Scientist: The target is organomercurial lyase from Pseudomonadota.

Target sequence: MDKTIYSKKIAESLSSGNHPEEFATLFVTLLRQLVLGRPVSLVALDAALGWPAQKVATVLEQAPGTEYDEQGNILGLALTLRETPHVFEVEGRRLYTWCALDTLMFPVLIGKTARVASRCA

Starting minibinder sequence: DDDDDLLDEFGKGVVEAVYTADDNVEKVEEMKEFLVDVARLLFGDVDVDAEVERDDDGGTVKLYMTVNAEANESVRNKAPAFSPFLPDFF

This is the structural model for those sequences.
């Protein structure tokens, strides 16, 4: 795998910076709730953000890869309760991420120390 | 009052990471350089400790990495960039 190509893609994504402020605010709020170790309801997120009903669901249309359980609660978006090869341990709880790079940003965004273990093939 | 005592240092955090690969020091050194570059792209001029170590049994090579950084509004707004468009890395 050509790491130079990935580095350029990451730099281009970060430099464009075109994500709506609402999505960024939702994302950080979701991370902070997921680290509690339970699926996160859309209703609870709307309430935590002071948003009208179903606005979280609308904003999450920008993230079609969001993982849900059978009850419609969020299991993960980059940080996830579903097991992956990328372990993200925070406050004694074992979570996971979709990729190893996610682990660089999330502890800073949530204001915690995290331990990460990832195996690269 | 100002709530200065709260965890409003949200975005100040520490990453303590161990990345492992099969016994290939050169691959892990390249991964180290890449991850250091990404950390500085995300957080600017921050202290990054990164150390490559061969496991005692010779079966794996580990990268220990610590990043101590503070987020701000710019970093928060860039956080979603990892989710919708990036393929999985590593």
């Amino acid at each position: 795998m050509d790491k130079t190509i990935y580095s350029k893609k990451i730099a281009e994504s970060l430099s464009s910076g075109n994500h709506p402020e609402e999505f960024a605010t939702l994302f950080v709020t979701l991370l902070r709730q997921l680290v509690l170790g339970r699926p996160v309801s859309l209703v609870a997120l709307d309430a935590a953000l002071g948003w009208p009903a179903q606005k979280v669901a609308t904003v999450l249309e920008q993230a079609p890869g969001t993982e849900y359980d059978e009850q419609g609660n969020i299991l993960g978006l980059a940080l996830t309760l579903r097991e992956t090869p990328h372990v993200f341990e925070v406050e004694g709880r074992r979570l996971y991420t979709w990729c190893a790079l996610d682990t660089l940003m999330f502890p800073v965004l949530i204001g915690k120390t995290a331990r990460v273990a990832s195996r690269c093939a | 009052d100002d709530d200065d005592d709260l965890l409003d240092e949200f975005g100040k955090g520490v990453v303590e990471a161990v990345y492992t690969a099969d016994d290939n020091v050169e691959k892990v050194e390249e991964m180290k350089e890449f991850l250091v570059d990404v950390a500085r792209l995300l957080f600017g001029d921050v202290d990054v400790d990164a150390e490559v170590e061969r496991d005692d049994d010779g079966g794996t090579v580990k990268l220990y990495m610590t990043v101590n950084a503070e987020a701000n509004e710019s970093v928060r707004n860039k956080a979603p960039a990892f989710s919708p468009f990036l393929p999985d890395f590593f």

Colleague: All the structures and binding effects here are computed, and confirming them would take experiments.

Scientist: The first trial is Y19L, in the binder's first strand. How does it fare?

Colleague: It is predicted to bind worse. Tyr19 rests against the target's Ala100 and Ser118 and hydrogen-bonds to its Thr103. With leucine, the complex has no reliable modelled arrangement. Leucine is shorter and lacks a hydroxyl, so the site may need the ring's reach, its polar tip or both. The starting design remains our template, the best so far and the basis for the next mutation.

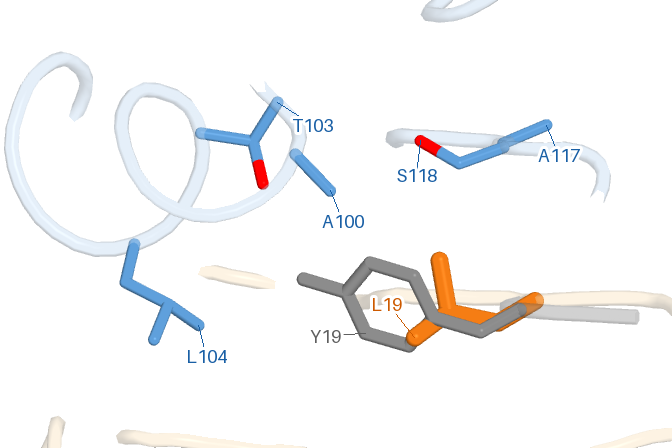
Y19L near the target's Ala100, Thr103 and Ser118, with the old side chain gray, the new one orange and target residues blue. Only one of the repeated predictions is pictured each time, with dashes for its possible hydrogen bonds; a bond that most other predictions lack is treated as absent in the text.

Scientist: What about G11I, in a loop, together with L35H in the first helix?

Colleague: The pair is disfavored by the calculation and dropped. In the template, Gly11 makes a backbone hydrogen bond with the target's Val108, while Leu35 lies against target residues Leu101 and Leu104. The variant cannot be placed with confidence. Isoleucine could restrict the loop, and polar histidine could suit those leucines poorly, but this trial cannot separate the two effects.

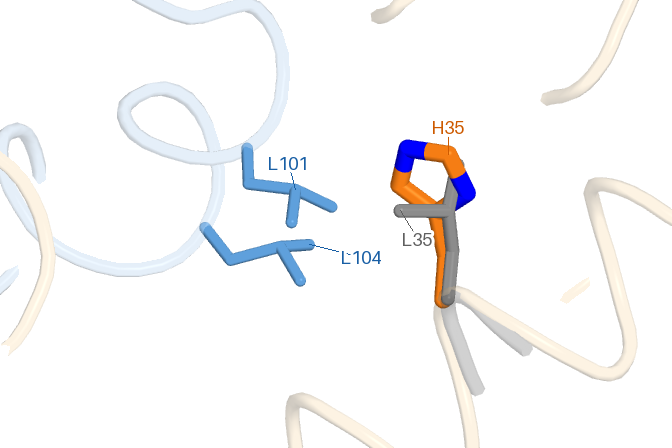
L35H beside the target's Leu101 and Leu104.

Scientist: And L35F on its own?

Colleague: The modelled interaction gets stronger. Phe35 keeps both leucine contacts and also reaches the target's Ala100, so a larger nonpolar side chain probably fills this patch better. Elsewhere, the binder's Glu9 gains a salt bridge to the target's Arg32, its Ala17 meets target Val116, and its Glu73 no longer sits close to the like-charged target Glu21. L35F enters the template.

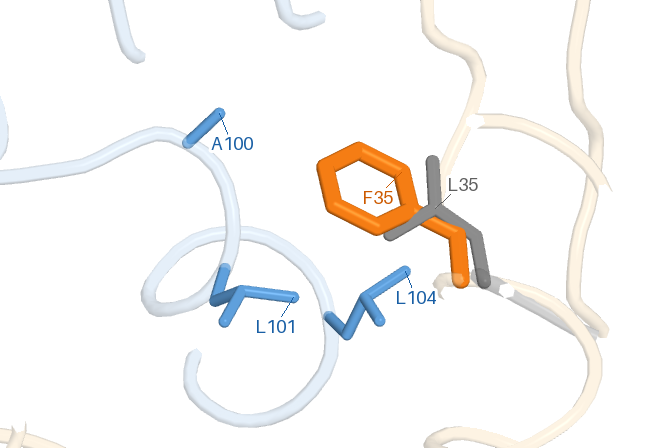
L35F with target residues Ala100, Leu101 and Leu104.

Scientist: What does P80A do in the second helix?

Colleague: It is predicted to be helpful, and we keep it. Pro80 touches the target's His19, Phe23, Ala24 and Phe27, and alanine retains all but His19. The binder's Ser83 now reaches Phe27 too, and its Tyr19 adds the target's Leu104 and Cys120, although a few other contacts go. Alanine restores the backbone NH that proline lacks, which may let the helix settle more comfortably.

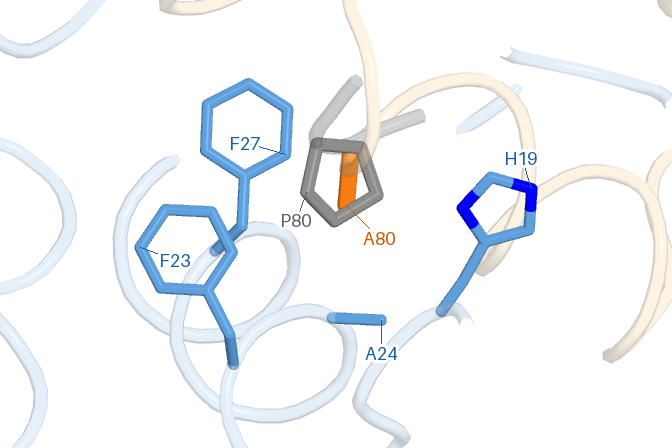
P80A among the target's His19, Phe23, Ala24 and Phe27.

Scientist: Next door, how does A81Y turn out?

Colleague: Predicted binding is about the same. Ala81 touches the target's His19, whereas tyrosine extends to its Gly17 and Pro20 and hydrogen-bonds to the Pro20 backbone. Meanwhile, the binder's Ser83 gains target Phe106, but its Ala80 loses Phe23 and its Tyr19 loses Leu104. These gains and losses may cancel. The template keeps alanine.

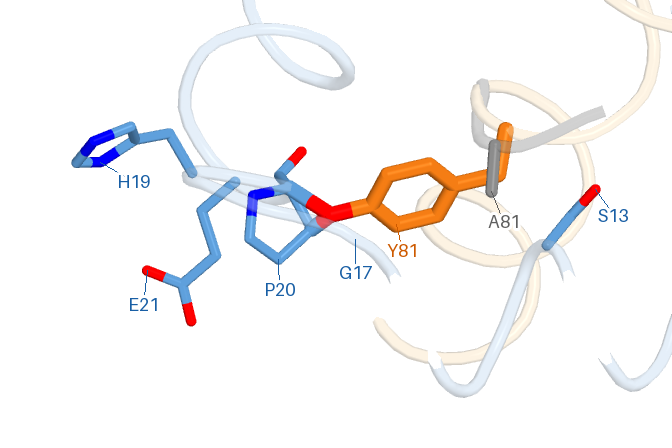
A81Y near the target's Gly17, His19 and Pro20.

Scientist: What about L6I, in the loop near the binder's N-terminus?

Colleague: It is predicted to be harmless, with no gain either. Leu6 only grazes the target's Arg32, and isoleucine has no consistent partner. Exchanging similar side chains at the fringe of the interface plausibly matters little, and Leu6 stays.

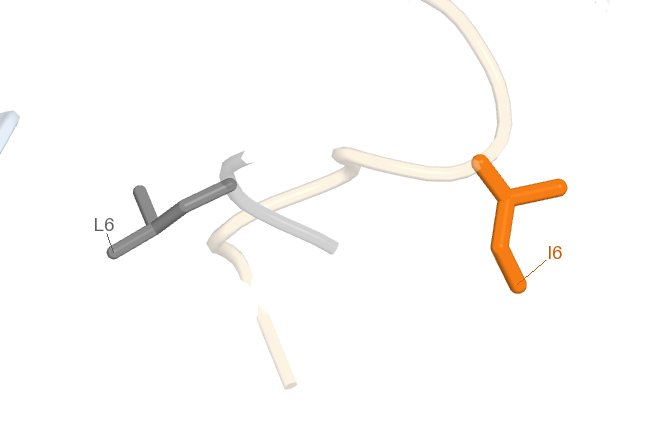
L6I, with the old binder superimposed on the new pose and no target residue near enough to draw.

Scientist: Back in the first strand, what happens with V14S?

Colleague: The calculation favors it, so it joins the template. Both valine and serine make backbone hydrogen bonds with the target's Lys112 and Ala114 and lie against its Thr113. The only addition is a distant contact between the binder's Arg76 and target Thr25. A small polar residue may suit this strand position, but the contacts do not explain the gain.

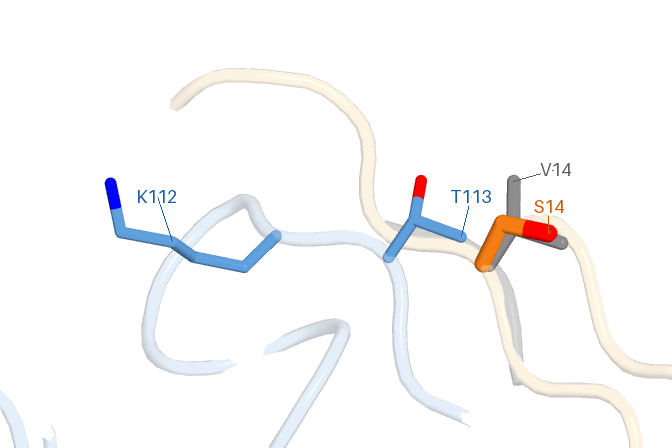
V14S alongside the target's Lys112 and Thr113.

Scientist: And D3L, near the start of the chain?

Colleague: The modelled interaction is essentially unchanged. Asp3 has no lasting contact with the target, and leucine merely brushes its Ala48. The binder's Ala81 and Leu86 lose touch with target His19 and Ile10, respectively, at no evident cost. This end seems to contribute little, and the mutation is not carried forward.

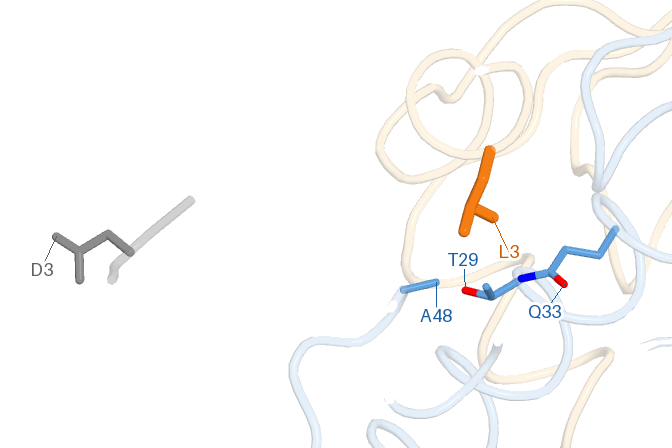
D3L near the target's Thr29, Gln33 and Ala48, with the old binder overlaid on the new pose.

Scientist: How about V15A, in the first strand?

Colleague: That is predicted to weaken binding. Val15 nestles against the target's Leu104, Pro107 and Val116. Alanine keeps the first two but loses Val116, as does the binder's Tyr19. Valine's branches probably fill a nonpolar space that a single methyl group cannot, and valine also suits a strand better. We retain Val15.

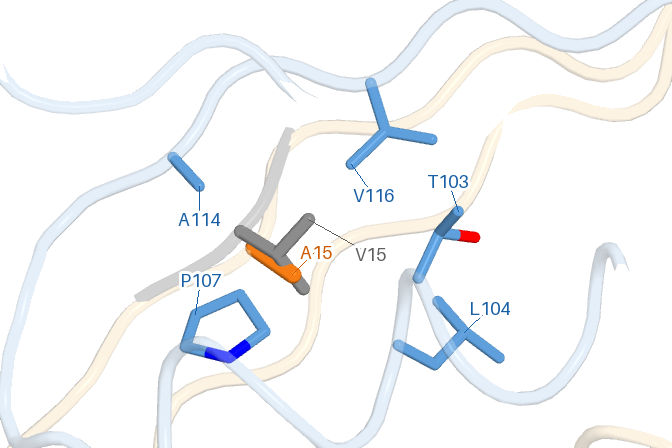
V15A with the target's Leu104, Pro107 and Val116.

Scientist: Suppose R76Y in the second helix is combined with S83A in the loop after it?

Colleague: Together they are predicted to bind worse, so neither is kept. Arg76 runs along the target's Ala24, Thr25 and Val28, while tyrosine meets only Val28. Ser83 touches the target's Phe27 and hydrogen-bonds to its Asp102. Alanine keeps Phe27 and adds Phe106 but cannot make that bond. The binder's Asn77 also loses Ala24. Either the reduced helix contact or the missing hydroxyl could be responsible.

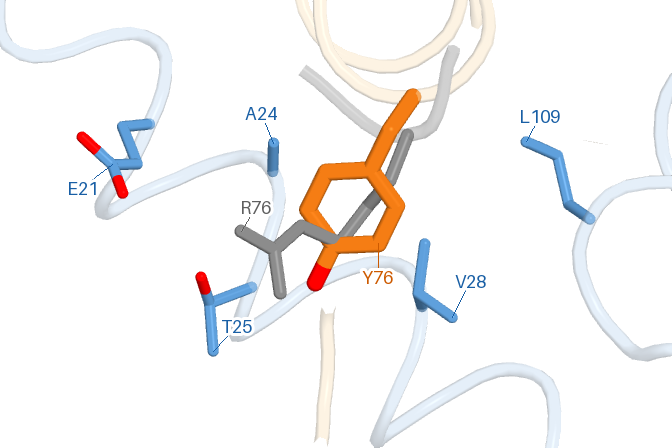
R76Y near the target's Ala24, Thr25 and Val28.

Scientist: What comes of P87R with F90Q, in the C-terminal tail?

Colleague: This pair is predicted to strengthen binding, and both go into the template. Pro87 touches the target's Tyr6. Arginine instead forms a salt bridge with its Glu67, hydrogen-bonds to its Gly65 backbone and lies against its Trp98. Phe90's backbone hydrogen bond to target His86 disappears, and Gln90 has no regular partner. Farther away, the binder's Glu16 gains a salt bridge to target Arg115. A long, positive side chain seems well matched to an acid beside an aromatic ring, but neither mutation is tested alone, so the credit belongs to the pair.

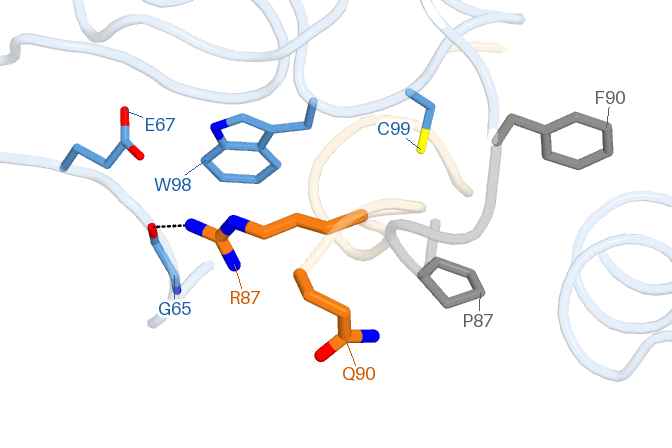
P87R and F90Q with the target's Gly65, Glu67, Trp98 and Cys99, the old binder superimposed on the new pose.

Scientist: What is the effect of K78A, in the second helix?

Colleague: The modelled interaction gets weaker. Lysine and alanine both touch the target's Leu14, though lysine's long carbon chain may cover it better. Other contacts shift: the binder's Phe34 trades target Ile10 for Lys3, its Val38 picks up Ile10, and its Ser83 loses Phe27. No single cause stands out, and Lys78 stays.

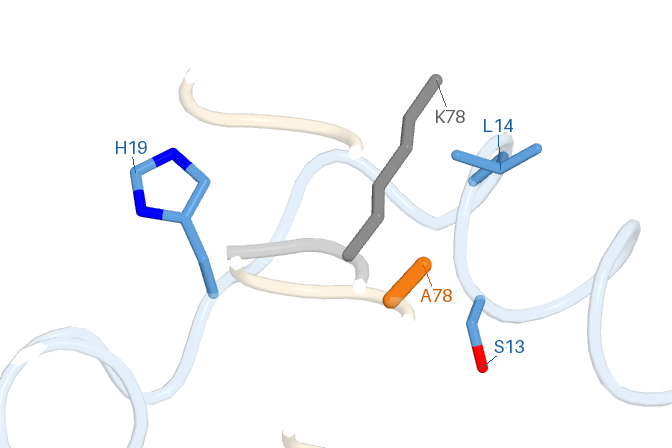
K78A near the target's Ser13, Leu14 and His19.

Scientist: Returning to position 11, what about G11R?

Colleague: It is predicted to be harmful and is left out. In the current template, Gly11 makes only glancing contact with the target's Val108 and Gly111, and arginine does no more. The salt bridge from the binder's Glu16 to target Arg115 is lost. The loop may need glycine's flexibility, an inference that also fits the earlier pair containing G11I.

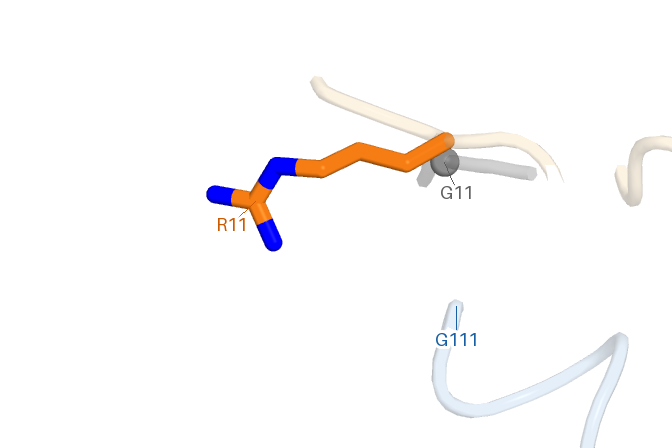
G11R beside the target's Gly111.

Scientist: How does M65V do, in the third strand?

Colleague: The calculation disfavors it, so we keep methionine. Both side chains contact the target's Leu104, and the only loss is elsewhere, between the binder's Leu86 and target Lys9. Long, flexible methionine may fit against Leu104 more snugly than valine does, but the contacts alone leave the result unexplained.

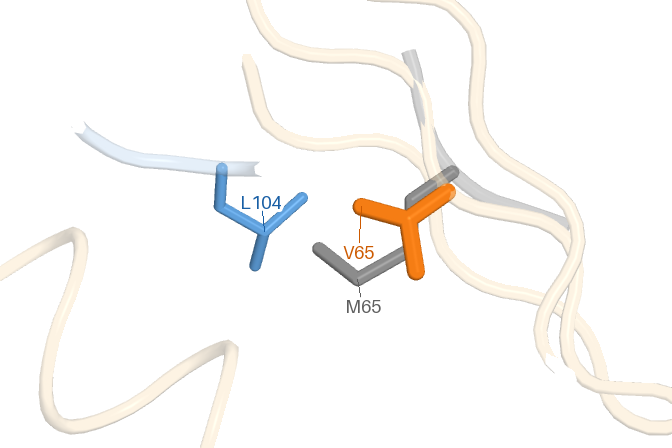
M65V next to the target's Leu104.

Scientist: And F82V, in the second helix?

Colleague: It is predicted to bind about as well as the template. Phe82 spans the target's Ile10, Ser13, Leu14, Leu101 and Met105. Valine keeps only Ile10 and picks up Tyr6 and Lys9 on the same target helix. That alternative fit may compensate, so broad contact does not necessarily make a residue essential. With no improvement, Phe82 remains.

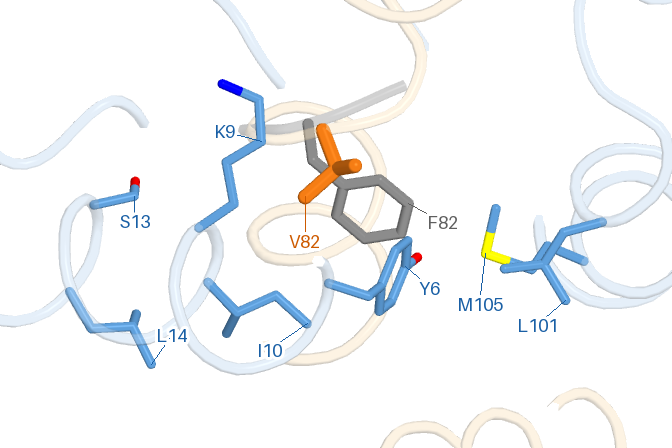
F82V among the target's Tyr6, Lys9, Ile10, Leu14, Leu101 and Met105.

Scientist: What about P84K, in the loop that follows?

Colleague: The modelled interaction gets much weaker, and the mutation is dropped. Pro84 sits against the target's Phe23, Phe27 and Leu77. Lysine holds only Phe23 and forms a hydrogen bond to target Gln62. The neighboring Ser83 loses its bond to target Asp102, and the binder's Tyr19 and Ala71 lose target Val116 and Leu109, respectively. Proline probably both fills a hydrophobic recess and holds the loop in shape, jobs that a flexible, charged side chain does poorly.

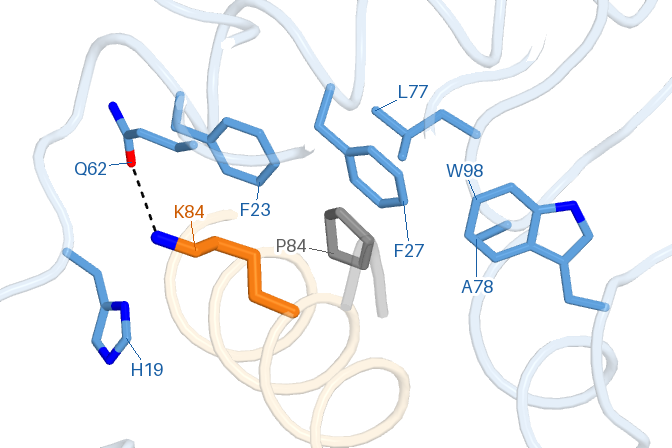
P84K with the target's Phe23, Phe27, Gln62 and Leu77.

Scientist: Which design is best overall?

Colleague: The one carrying V14S, L35F, P80A, P87R and F90Q. It is predicted to bind far better than the starting design, and its interface is modelled with confidence.

Final sequence: DDDDDLLDEFGKGSVEAVYTADDNVEKVEEMKEFFVDVARLLFGDVDVDAEVERDDDGGTVKLYMTVNAEANESVRNKAAAFSPFLRDFQ

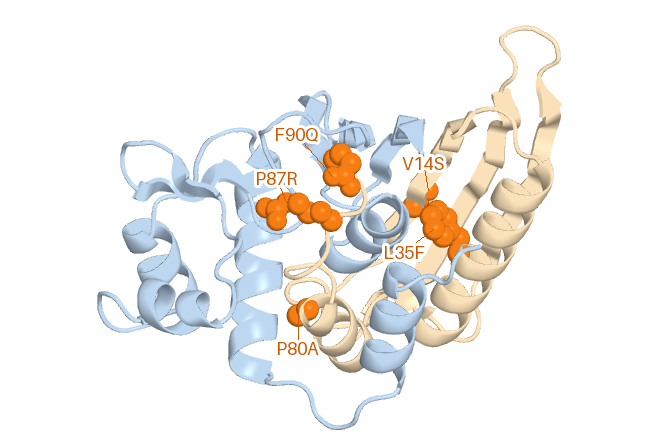
The final complex, with the target pale blue, the binder pale orange and side chains that differ from the start shown as orange spheres.

Scientist: So what does this target want from a binder?

Colleague: The predictions favor a binder strand that pairs through its backbone with the target from Lys112 to Cys120. On that strand they prefer serine at 14, valine's nonpolar bulk at 15 and tyrosine at 19, which bonds to the target's Thr103. Alongside, the hydrophobic target surface around Leu101 and Leu104 suits phenylalanine at binder position 35 and methionine at 65.

Against the target's Phe23 and Phe27, they favor a small alanine at binder position 80 and a rigid proline at 84. Between them, Ser83 offers a hydroxyl to the target's Asp102. In the tail, Arg87 reaches the target's Glu67 and Trp98, and is favored in combination with Gln90.

The calculations argue against shortening the binder's Val15, Tyr19, Met65 or Lys78, putting a bulky residue at Gly11, or combining R76Y with S83A, and most strongly against replacing Pro84 with lysine. Binder positions 3, 6, 81 and 82 tolerate the mutations tried, with no predicted gain.